# Side-chain edits in a minibinder against a Nudix hydrolase domain

The target, a Nudix hydrolase domain-containing protein from Actinomycetes: MTVTGVNRLTSRVLLFDRDGRILLFLTKAPDSSGVARWLTPGGGVDKGESHLQAAIRELYEETGLLVADLGAPVWAHDFAVQWDAADHDTGHAEFFRLVVDAFEPSSELWTDDERVDVLTHRWWTGEELAATSDTYEPAELVEIAYPEHEHELP

The starting binder, 65 residues long: LPNFTVKFVYDENGDRIVVMIPKPKEEKEKTGGKTMRQIYDEAMAILMEMNRKVKEENERERRRQ

Modelled complex:
């Protein structure tokens, strides 16, 4: 299936525990490689949703954590997509930030695809992320999750 | 809500916010008469009202200082 001229909108959540660990899901890529990488909670913005609404919904669906607000996004970026796996050729992602007490993410609300594709989850320290050879997305994750200077949130 | 635990957390400014965490499966009540969307909508409505009140309290406290 080839779809051209489609921009996919996504929302992601940098979800931290109180010790500064970030929750990521090891998720198989949708392309033919099946290579897994660590992703923040999140996904596509549905028709009629804002980025904020999508972030709240995806967080609930993927972890069971329900929040009413996430404030303004802390980071956004545009990207191009590989054609061999794509139902879109560009994307725009907005990232939100939340700190909670550590908890065990619930899989009760996962889609059938997620039950196959999501291999595990992990709460990562910033040091672990900076040192790992594992693939994670976005490539900028350490910089946006753990800014070293006065990177003010909007 | 019988299938959620309500918790307070604090944002970067020290303001309280309310979140809901799902209870473990063994503690959950039956939801057979409701869709997942209905459960979400009901929980969200309650959570939004709780947070509205907490947000007003946070703002009042900040202004008193």
């Amino acid at each position: 299936m080839t779809v051209t001229g489609v921009n996919r909108l996504t929302s992601r959540v940098l979800l931290f525990d109180r010790d500064g660990r970030i929750l990521l899901f090891l998720t198989k890529a949708p392309d033919s490689s099946g290579v897994a990488r660590w992703l923040t909670p999140g996904g596509g913005v549905d028709k009629g949703e804002s980025h904020l609404q999508a972030a709240i919904r995806e967080l609930y669906e993927e972890t069971g954590l329900l929040v009413a607000d996430l404030g303004a996004p802390v980071w956004a970026h545009d990207f191009a997509v590989q054609w061999d796996a794509a139902d879109h050729d560009t994307g725009h992602a907005e990232f939100f930030r939340l700190v909670v007490d550590a908890f065990e993410p619930s899989s009760e609300l996962w889609t059938d695809d997620e039950r196959v594709d999501v291999l595990t989850h992990r709460w990562w320290t910033g040091e672990e992320l900076a040192a790992t050879s594992d693939t994670y997305e976005p490539a900028e994750l350490v910089e946006i999750a753990y800014p070293e200077h006065e990177h003010e949130l909007p | 809500l019988p299938n959620f635990t309500v918790k307070f957390v604090y944002d970067e400014n020290g303001d309280r916010i309310v979140v809901m965490i799902p209870k473990p499966k063994e503690e959950k009540e039956k939801t057979g008469g409701k869709t997942m969307r209905q459960i979400y909508d009901e929980a969200m409505a309650i959570l939004m009202e709780m947070n509205r009140k907490v947000k007003e309290e946070n703002e009042r406290e900040r202004r008193r200082q």

The site centered on a target loop running from Gly64 to Ala72, whose Leu65, Leu66, Val67 and Ala68 offered nonpolar side chains and backbone groups able to form hydrogen bonds. Around it lay the target's helical Tyr60, a strand from Arg97 to Val100, and loop residues including Asp101, Glu108 and Leu109. The binder faced this surface with two strands, a helix and its loops.

All structures and binding outcomes described here were computed, not measured. Each round applied one or more edits to the template, meaning the best design up to that point, and was compared with it.

## Round 1: p.Lys28His

The edit p.Lys28His was predicted to be neutral. Lys28, in a binder loop, had formed a salt bridge with the target's Glu108, whereas the shorter, mostly uncharged histidine scarcely reached it. That bridge apparently contributed little, and the template kept lysine.

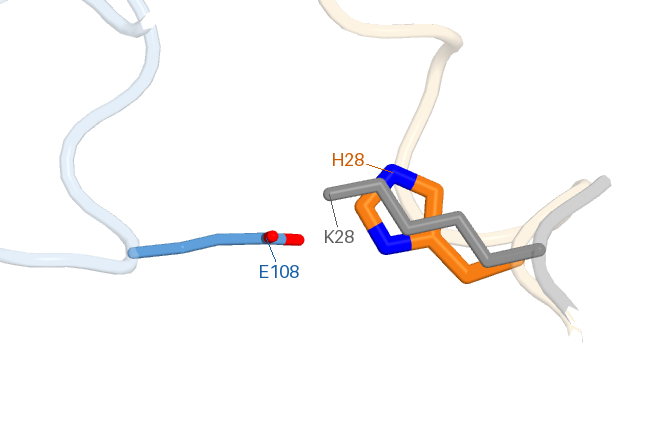
The binder edit p.Lys28His, with the old side chain in gray, the new one in orange and the target's Glu108 in blue. In every panel, a dashed line is a polar contact in that particular model; a bond that most other predictions lack is treated as absent in the text.

## Round 2: p.Phe4Val + p.Leu47Phe

The calculation strongly disfavored p.Phe4Val + p.Leu47Phe. Phe4, on the binder's first strand, had rested against target Tyr60, while Leu47, on its helix, had covered target Leu66, Val67 and Ala68. The variant could not be placed reliably on the target. Lost aromatic packing at position 4 and crowding at position 47 were both plausible causes, but the pair did not separate them.

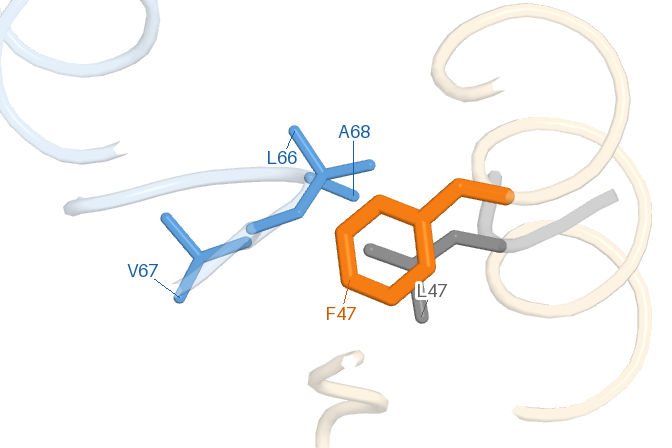
The p.Leu47Phe edit beside target Leu66, Val67 and Ala68.

## Round 3: p.Val19Ile

Predicted affinity was essentially unchanged by p.Val19Ile. On the binder's second strand, valine had contacted target Leu65 and Val67. Isoleucine kept Val67 and exchanged Leu65 for Val100. Both side chains are nonpolar, branched at the beta carbon and well suited to strands, which probably made them interchangeable. Valine stayed.

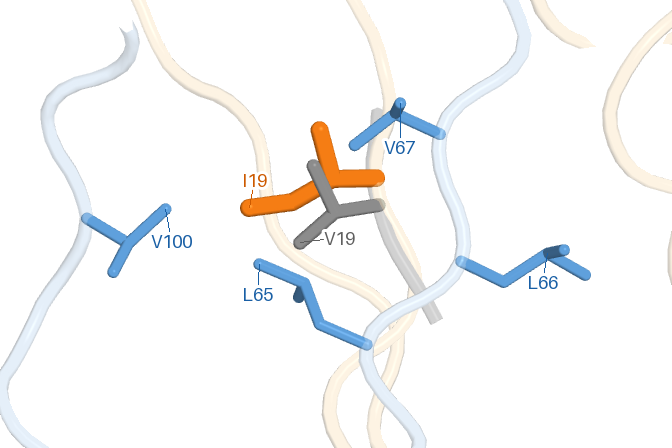
The p.Val19Ile edit among target Leu65, Leu66, Val67 and Val100.

## Round 4: p.Lys28Arg + p.Tyr40Arg

Together, p.Lys28Arg + p.Tyr40Arg left the modelled interaction about as strong as before. The binder's Arg28 preserved the salt bridge to target Glu108. On the binder helix, Tyr40 had lain against target Tyr60 and Leu66, while Arg40 retained only Tyr60. The pair was not carried into the next round.

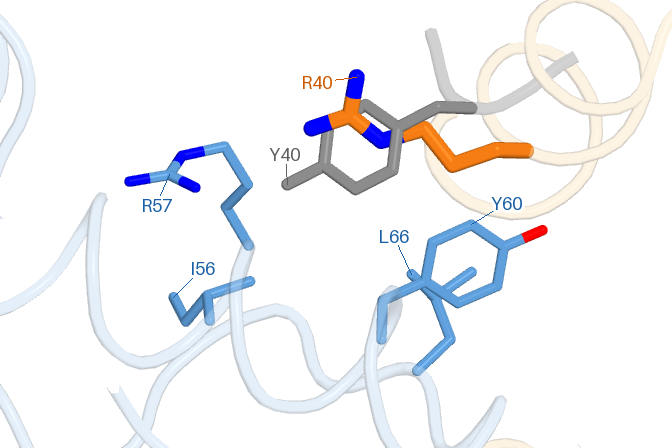
The p.Tyr40Arg edit with target Ile56, Arg57, Tyr60 and Leu66.

## Round 5: p.Val19Glu

The edit p.Val19Glu was predicted to diminish binding. Valine had sat against target Leu65 and Val67, and the glutamate variant gave no trustworthy arrangement from which to read new contacts. Since isoleucine had been tolerated, the likely problem was charge: a carboxylate pressed against hydrocarbon loses its surrounding water without gaining a polar partner.

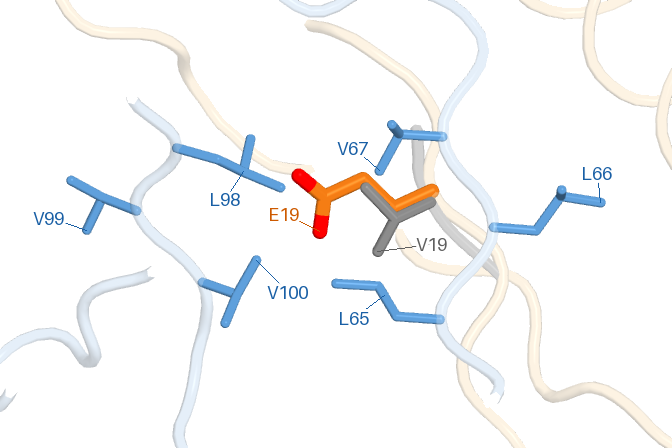
The p.Val19Glu edit near target Leu65 to Val67 and Leu98 to Val100.

## Round 6: p.Met36Phe

The calculation was indifferent to p.Met36Phe. At this position on the binder helix, methionine and phenylalanine each leaned on target Leu109. A flexible chain and a rigid ring seemed to supply nonpolar surface equally well, and the template kept methionine.

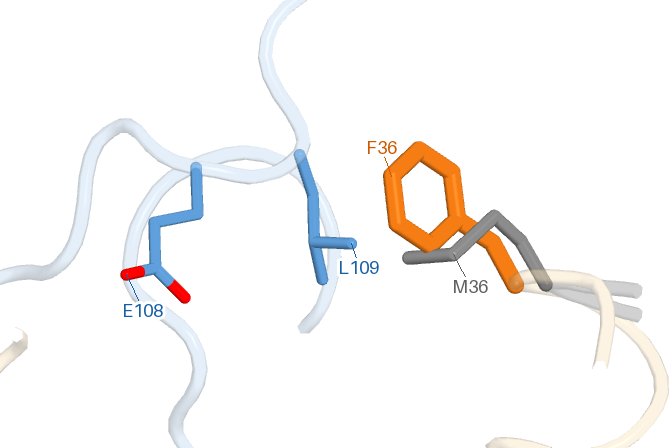
The p.Met36Phe edit next to target Glu108 and Leu109.

## Round 7: p.Met20Ser

With p.Met20Ser, predicted affinity decreased sharply. Met20, on the binder's second strand, had both packed against target Leu66 and shared a backbone hydrogen bond with it. The serine variant's placement was too uncertain to interpret. Serine has the same backbone groups, so the cause may have been lost nonpolar bulk, which could support either the interface or the binder's own fold.

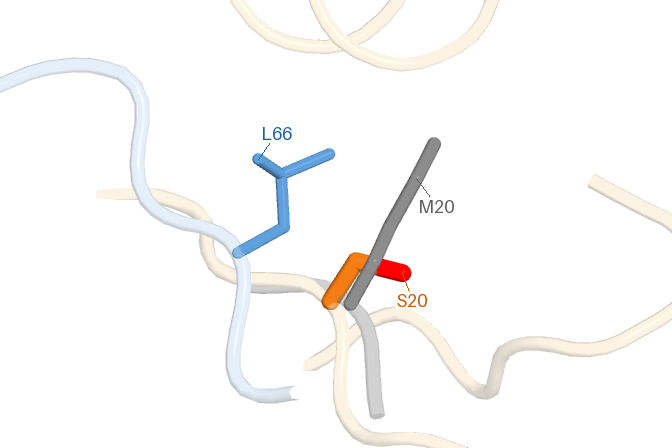
The p.Met20Ser edit alongside target Leu66.

## Round 8: p.Val9Ala

The edit p.Val9Ala was predicted to boost binding greatly, and this variant became the template. On the binder's first strand, valine had touched target Val100, yet the smaller alanine reached both Leu98 and Val100. The binder's Tyr10 gained a backbone-to-backbone hydrogen bond with target Val99. Its Glu12 gained packing against target Gly71 and a hydrogen bond to the backbone of Ala72.

A reasonable inference was that trimming the side chain let the binder strand settle close enough to pair with the target strand. Removing atoms can add contacts when it allows the neighbors to move.

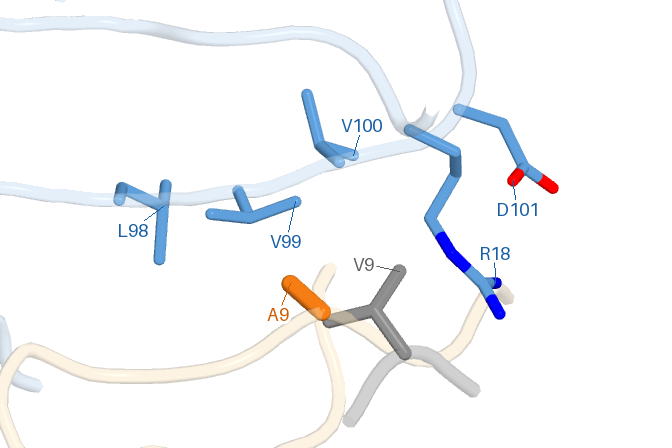
The p.Val9Ala edit with target Arg18, Leu98, Val99, Val100 and Asp101.

## Round 9: p.Ile17Trp

The modelled interaction got much weaker with p.Ile17Trp. Ile17, on the binder's second strand, had only grazed target Asp69 and Leu98. Tryptophan made fuller contact with Asp69, and binder Lys7 came against target Asp101, but binder Glu12 lost its hold on Gly71 and Ala72. The bulky ring probably displaced the nearby binder loop, costing more than the new contacts repaid.

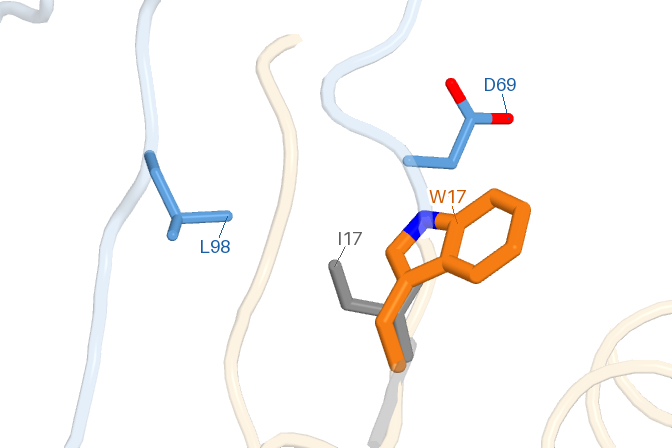
The p.Ile17Trp edit near target Asp69 and Leu98.

## Round 10: p.Ala9Trp

The edit p.Ala9Trp was predicted to be deleterious. Where alanine had met target Leu98 and Val100, tryptophan spread over Leu65, Val100, Asp101 and Phe103 and hydrogen-bonded to Asp101. Binder Glu12 also gained a salt bridge to target Arg97, and binder Asn51 a contact with Ala68.

However, binder Lys7 lost its salt bridge to Asp101, and binder Tyr10 lost both its Arg18 contact and its backbone bond to Val99. That bond was absent with valine or tryptophan at position 9, suggesting that strand pairing mattered more than extra side-chain surface.

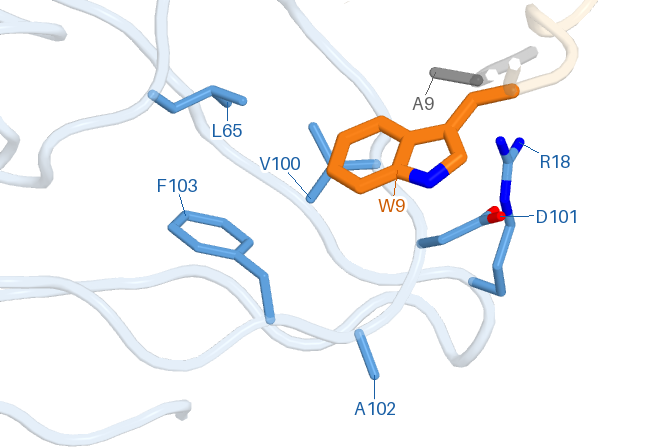
The p.Ala9Trp edit, with the old binder superimposed on the new pose, among target Arg18, Leu65 and Val100 to Phe103.

## Round 11: p.Leu47Gly

Predicted affinity decreased steeply with p.Leu47Gly. Leucine had spanned target Leu66, Val67 and Ala68, whereas glycine hardly brushed Ala68. New contacts from binder Ile21 to target Leu65 and from binder Met48 to target Ala68 did not compensate. Glycine likely left the nonpolar patch uncovered, and its flexibility may also have loosened the binder helix.

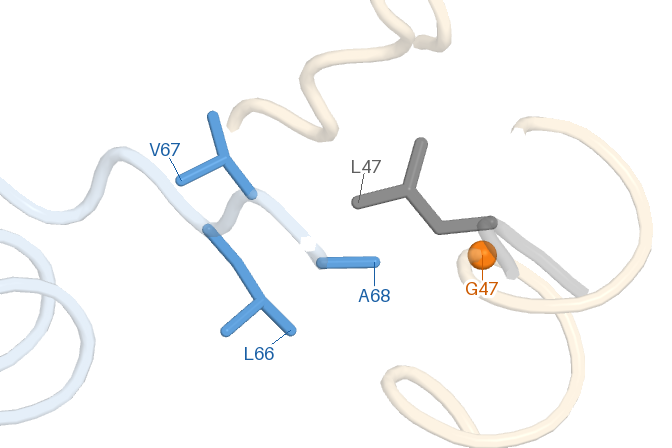
The p.Leu47Gly edit facing target Leu66, Val67 and Ala68.

## Round 12: p.Pro22Tyr + p.Leu47Tyr

The combination p.Pro22Tyr + p.Leu47Tyr was heavily disfavored by the calculation. Pro22, on the binder's second strand, had contacted target Gly64 and Ser106, and Leu47 had covered the Leu66 to Ala68 patch. No dependable model of the new complex emerged. As in round 2, an aromatic ring at position 47 was a suspect, but a second edit again prevented assigning blame.

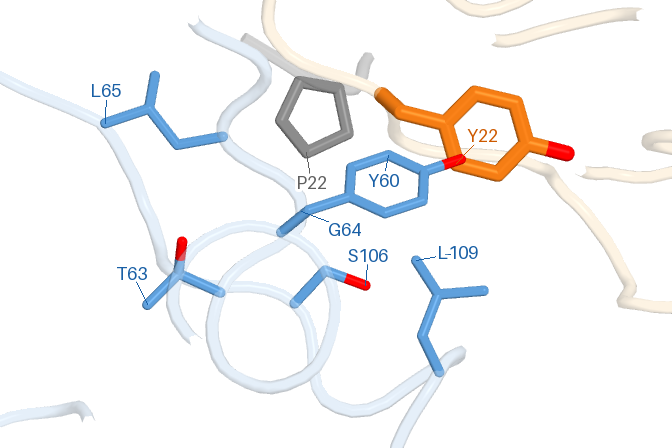
The p.Pro22Tyr edit with target Tyr60, Thr63, Gly64, Leu65, Ser106 and Leu109.

## Round 13: p.Tyr10Trp

The edit p.Tyr10Trp made no appreciable difference to predicted binding and was not kept. Tryptophan preserved the contact with target Arg18 and the backbone bond to Val99, and added packing against Val99. Elsewhere, binder Lys7 lost its bridge to target Asp101, and binder Met36 parted from Leu109. These changes may have cancelled while the strand pairing held.

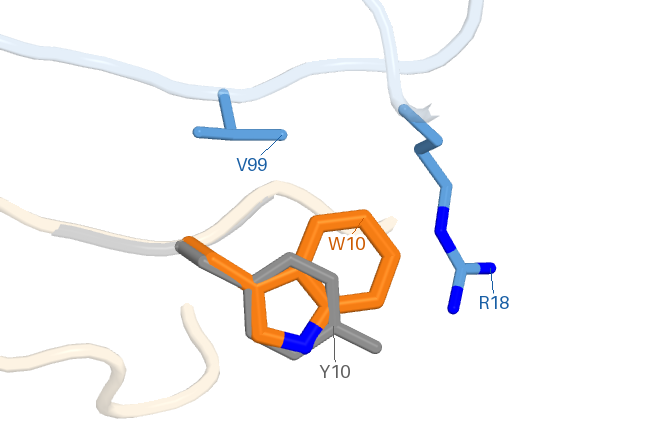
The p.Tyr10Trp edit beside target Arg18 and Val99.

## Round 14: p.Pro22Leu

The calculation favored p.Pro22Leu, which entered the template. Proline had touched target Gly64 and Ser106. Leucine lay against Gly64, Glu108 and Leu109 and formed a backbone hydrogen bond with Gly64. Binder Ile21 also gained contact with target Leu65, although the bridge from binder Lys7 to Asp101 was lost.

Proline lacks an amide hydrogen and restricts backbone shape. Replacing it plausibly let the second strand extend its pairing along the target loop, while leucine added nonpolar packing.

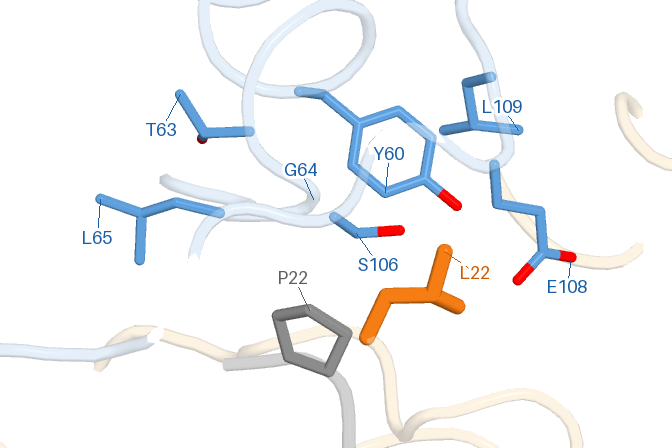
The p.Pro22Leu edit among target Tyr60, Thr63 to Leu65, Ser106, Glu108 and Leu109.

## Round 15: p.Lys28Arg + p.Tyr40Arg

On the current template, p.Lys28Arg + p.Tyr40Arg was predicted to be beneficial, and both edits were carried forward. Arg28 maintained the salt bridge to target Glu108. Arg40, like the tyrosine before it, contacted target Tyr60 and Leu66, while binder Met20 lost its packing against Leu66 but kept the backbone bond.

These contacts did not explain the gain, and neither arginine could be credited alone. The same pair had been neutral in round 4, before Ala9 and Leu22 were present, so its value depended on the surrounding sequence.

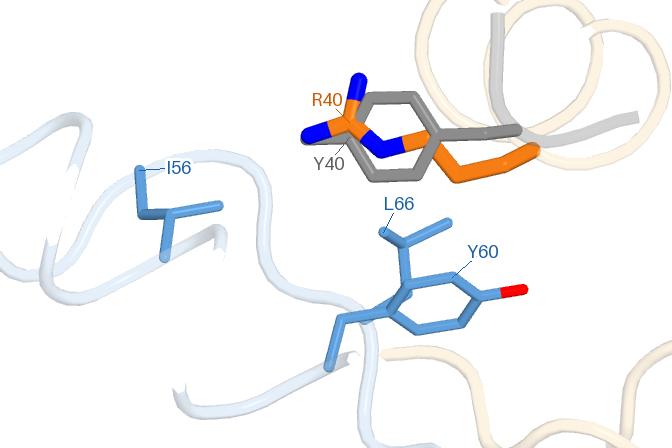
The p.Tyr40Arg edit near target Ile56, Tyr60 and Leu66.

## Round 16: p.Tyr10Arg + p.Met48Lys

The modelled interaction held steady under p.Tyr10Arg + p.Met48Lys, and the template stayed as it was. Arg10 gave up tyrosine's packing against target Arg18 and Val99 but retained the backbone bond, and binder Ala9 lost contact with target Leu98. On the binder helix, Lys48 merely skimmed target Ala68, as methionine had. Taken with round 13, this suggested that position 10 worked mainly through its backbone.

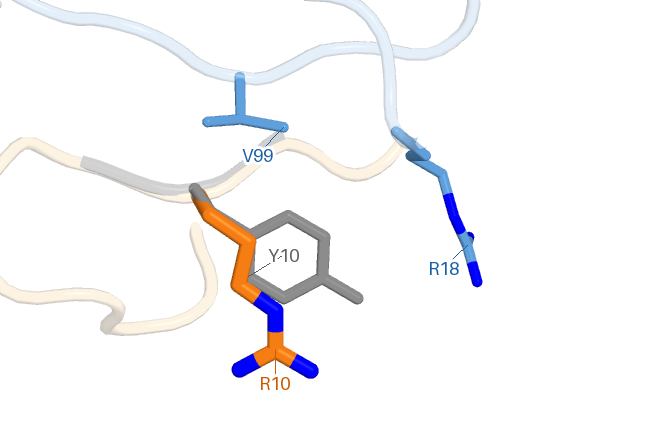
The p.Tyr10Arg edit with target Arg18 and Val99.

## Round 17: p.Met48Leu

The edit p.Met48Leu was neither favored nor disfavored by the calculation. Leucine settled against target Ala68, which methionine had only just reached. The closer contact seemed to add little, perhaps because binder Met44 and Leu47 already covered that residue. Methionine was retained.

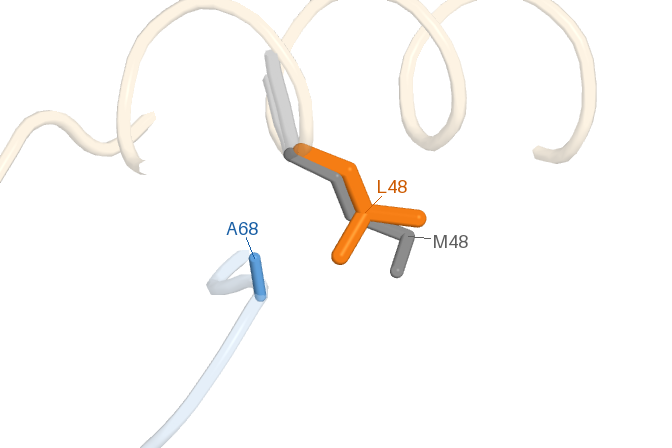
The p.Met48Leu edit next to target Ala68.

## Round 18: p.Leu22Pro

The reversal p.Leu22Pro decreased predicted affinity, so leucine stayed. Proline still touched target Gly64 but lost the backbone hydrogen bond to it and the contact with Leu109. Binder Phe4 also separated from target Leu66. This mirrored round 14 and supported the same interpretation with both arginines present.

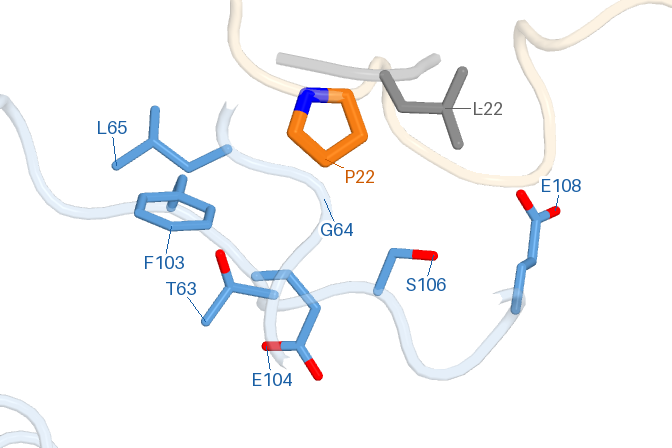
The p.Leu22Pro edit among target Thr63 to Leu65, Phe103, Glu104, Ser106 and Glu108.

## The final design

The best design was the template from round 15, carrying p.Val9Ala + p.Pro22Leu + p.Lys28Arg + p.Tyr40Arg. The calculation favored it over the start by a wide margin, and its interface was modelled with confidence.

Its sequence: LPNFTVKFAYDENGDRIVVMILKPKEEREKTGGKTMRQIRDEAMAILMEMNRKVKEENERERRRQ

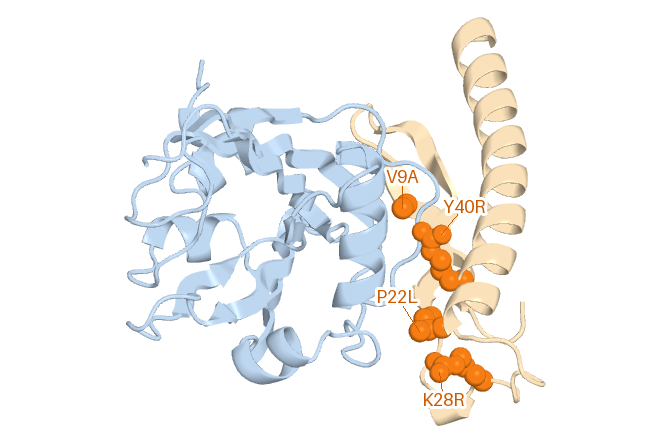
The whole final complex, with the target in pale blue, the binder in pale orange and side chains that differ from the start as orange spheres.

## What this target wants from a binder

The predictions favored backbone pairing along both binder strands: position 10 with target Val99, and positions 20 and 22 with target Leu66 and Gly64. Alanine at binder position 9 and leucine at 22 appeared to permit that pairing, while position 10 accepted tyrosine, tryptophan or arginine.

They also favored nonpolar cover for the target's Leu65 to Ala68 stretch, with valine or isoleucine at binder position 19 and leucine at 47, and they preferred methionine to serine at 20. Binder Phe4 and Met44 shared in this cover, though neither was varied alone. Arginines at 28 and 40, facing target Glu108 and Tyr60 respectively, were favored as a pair only on the later template. Binder positions 36 and 48 tolerated the edits tried.

The calculations argued against valine or tryptophan at binder position 9, tryptophan at 17, glutamate at 19, proline at 22 and glycine at 47. Aromatic residues at 47 remained suspect, having appeared only in disfavored pairs. Overall, the predictions favored side chains that covered the nonpolar loop while leaving the backbones room to meet.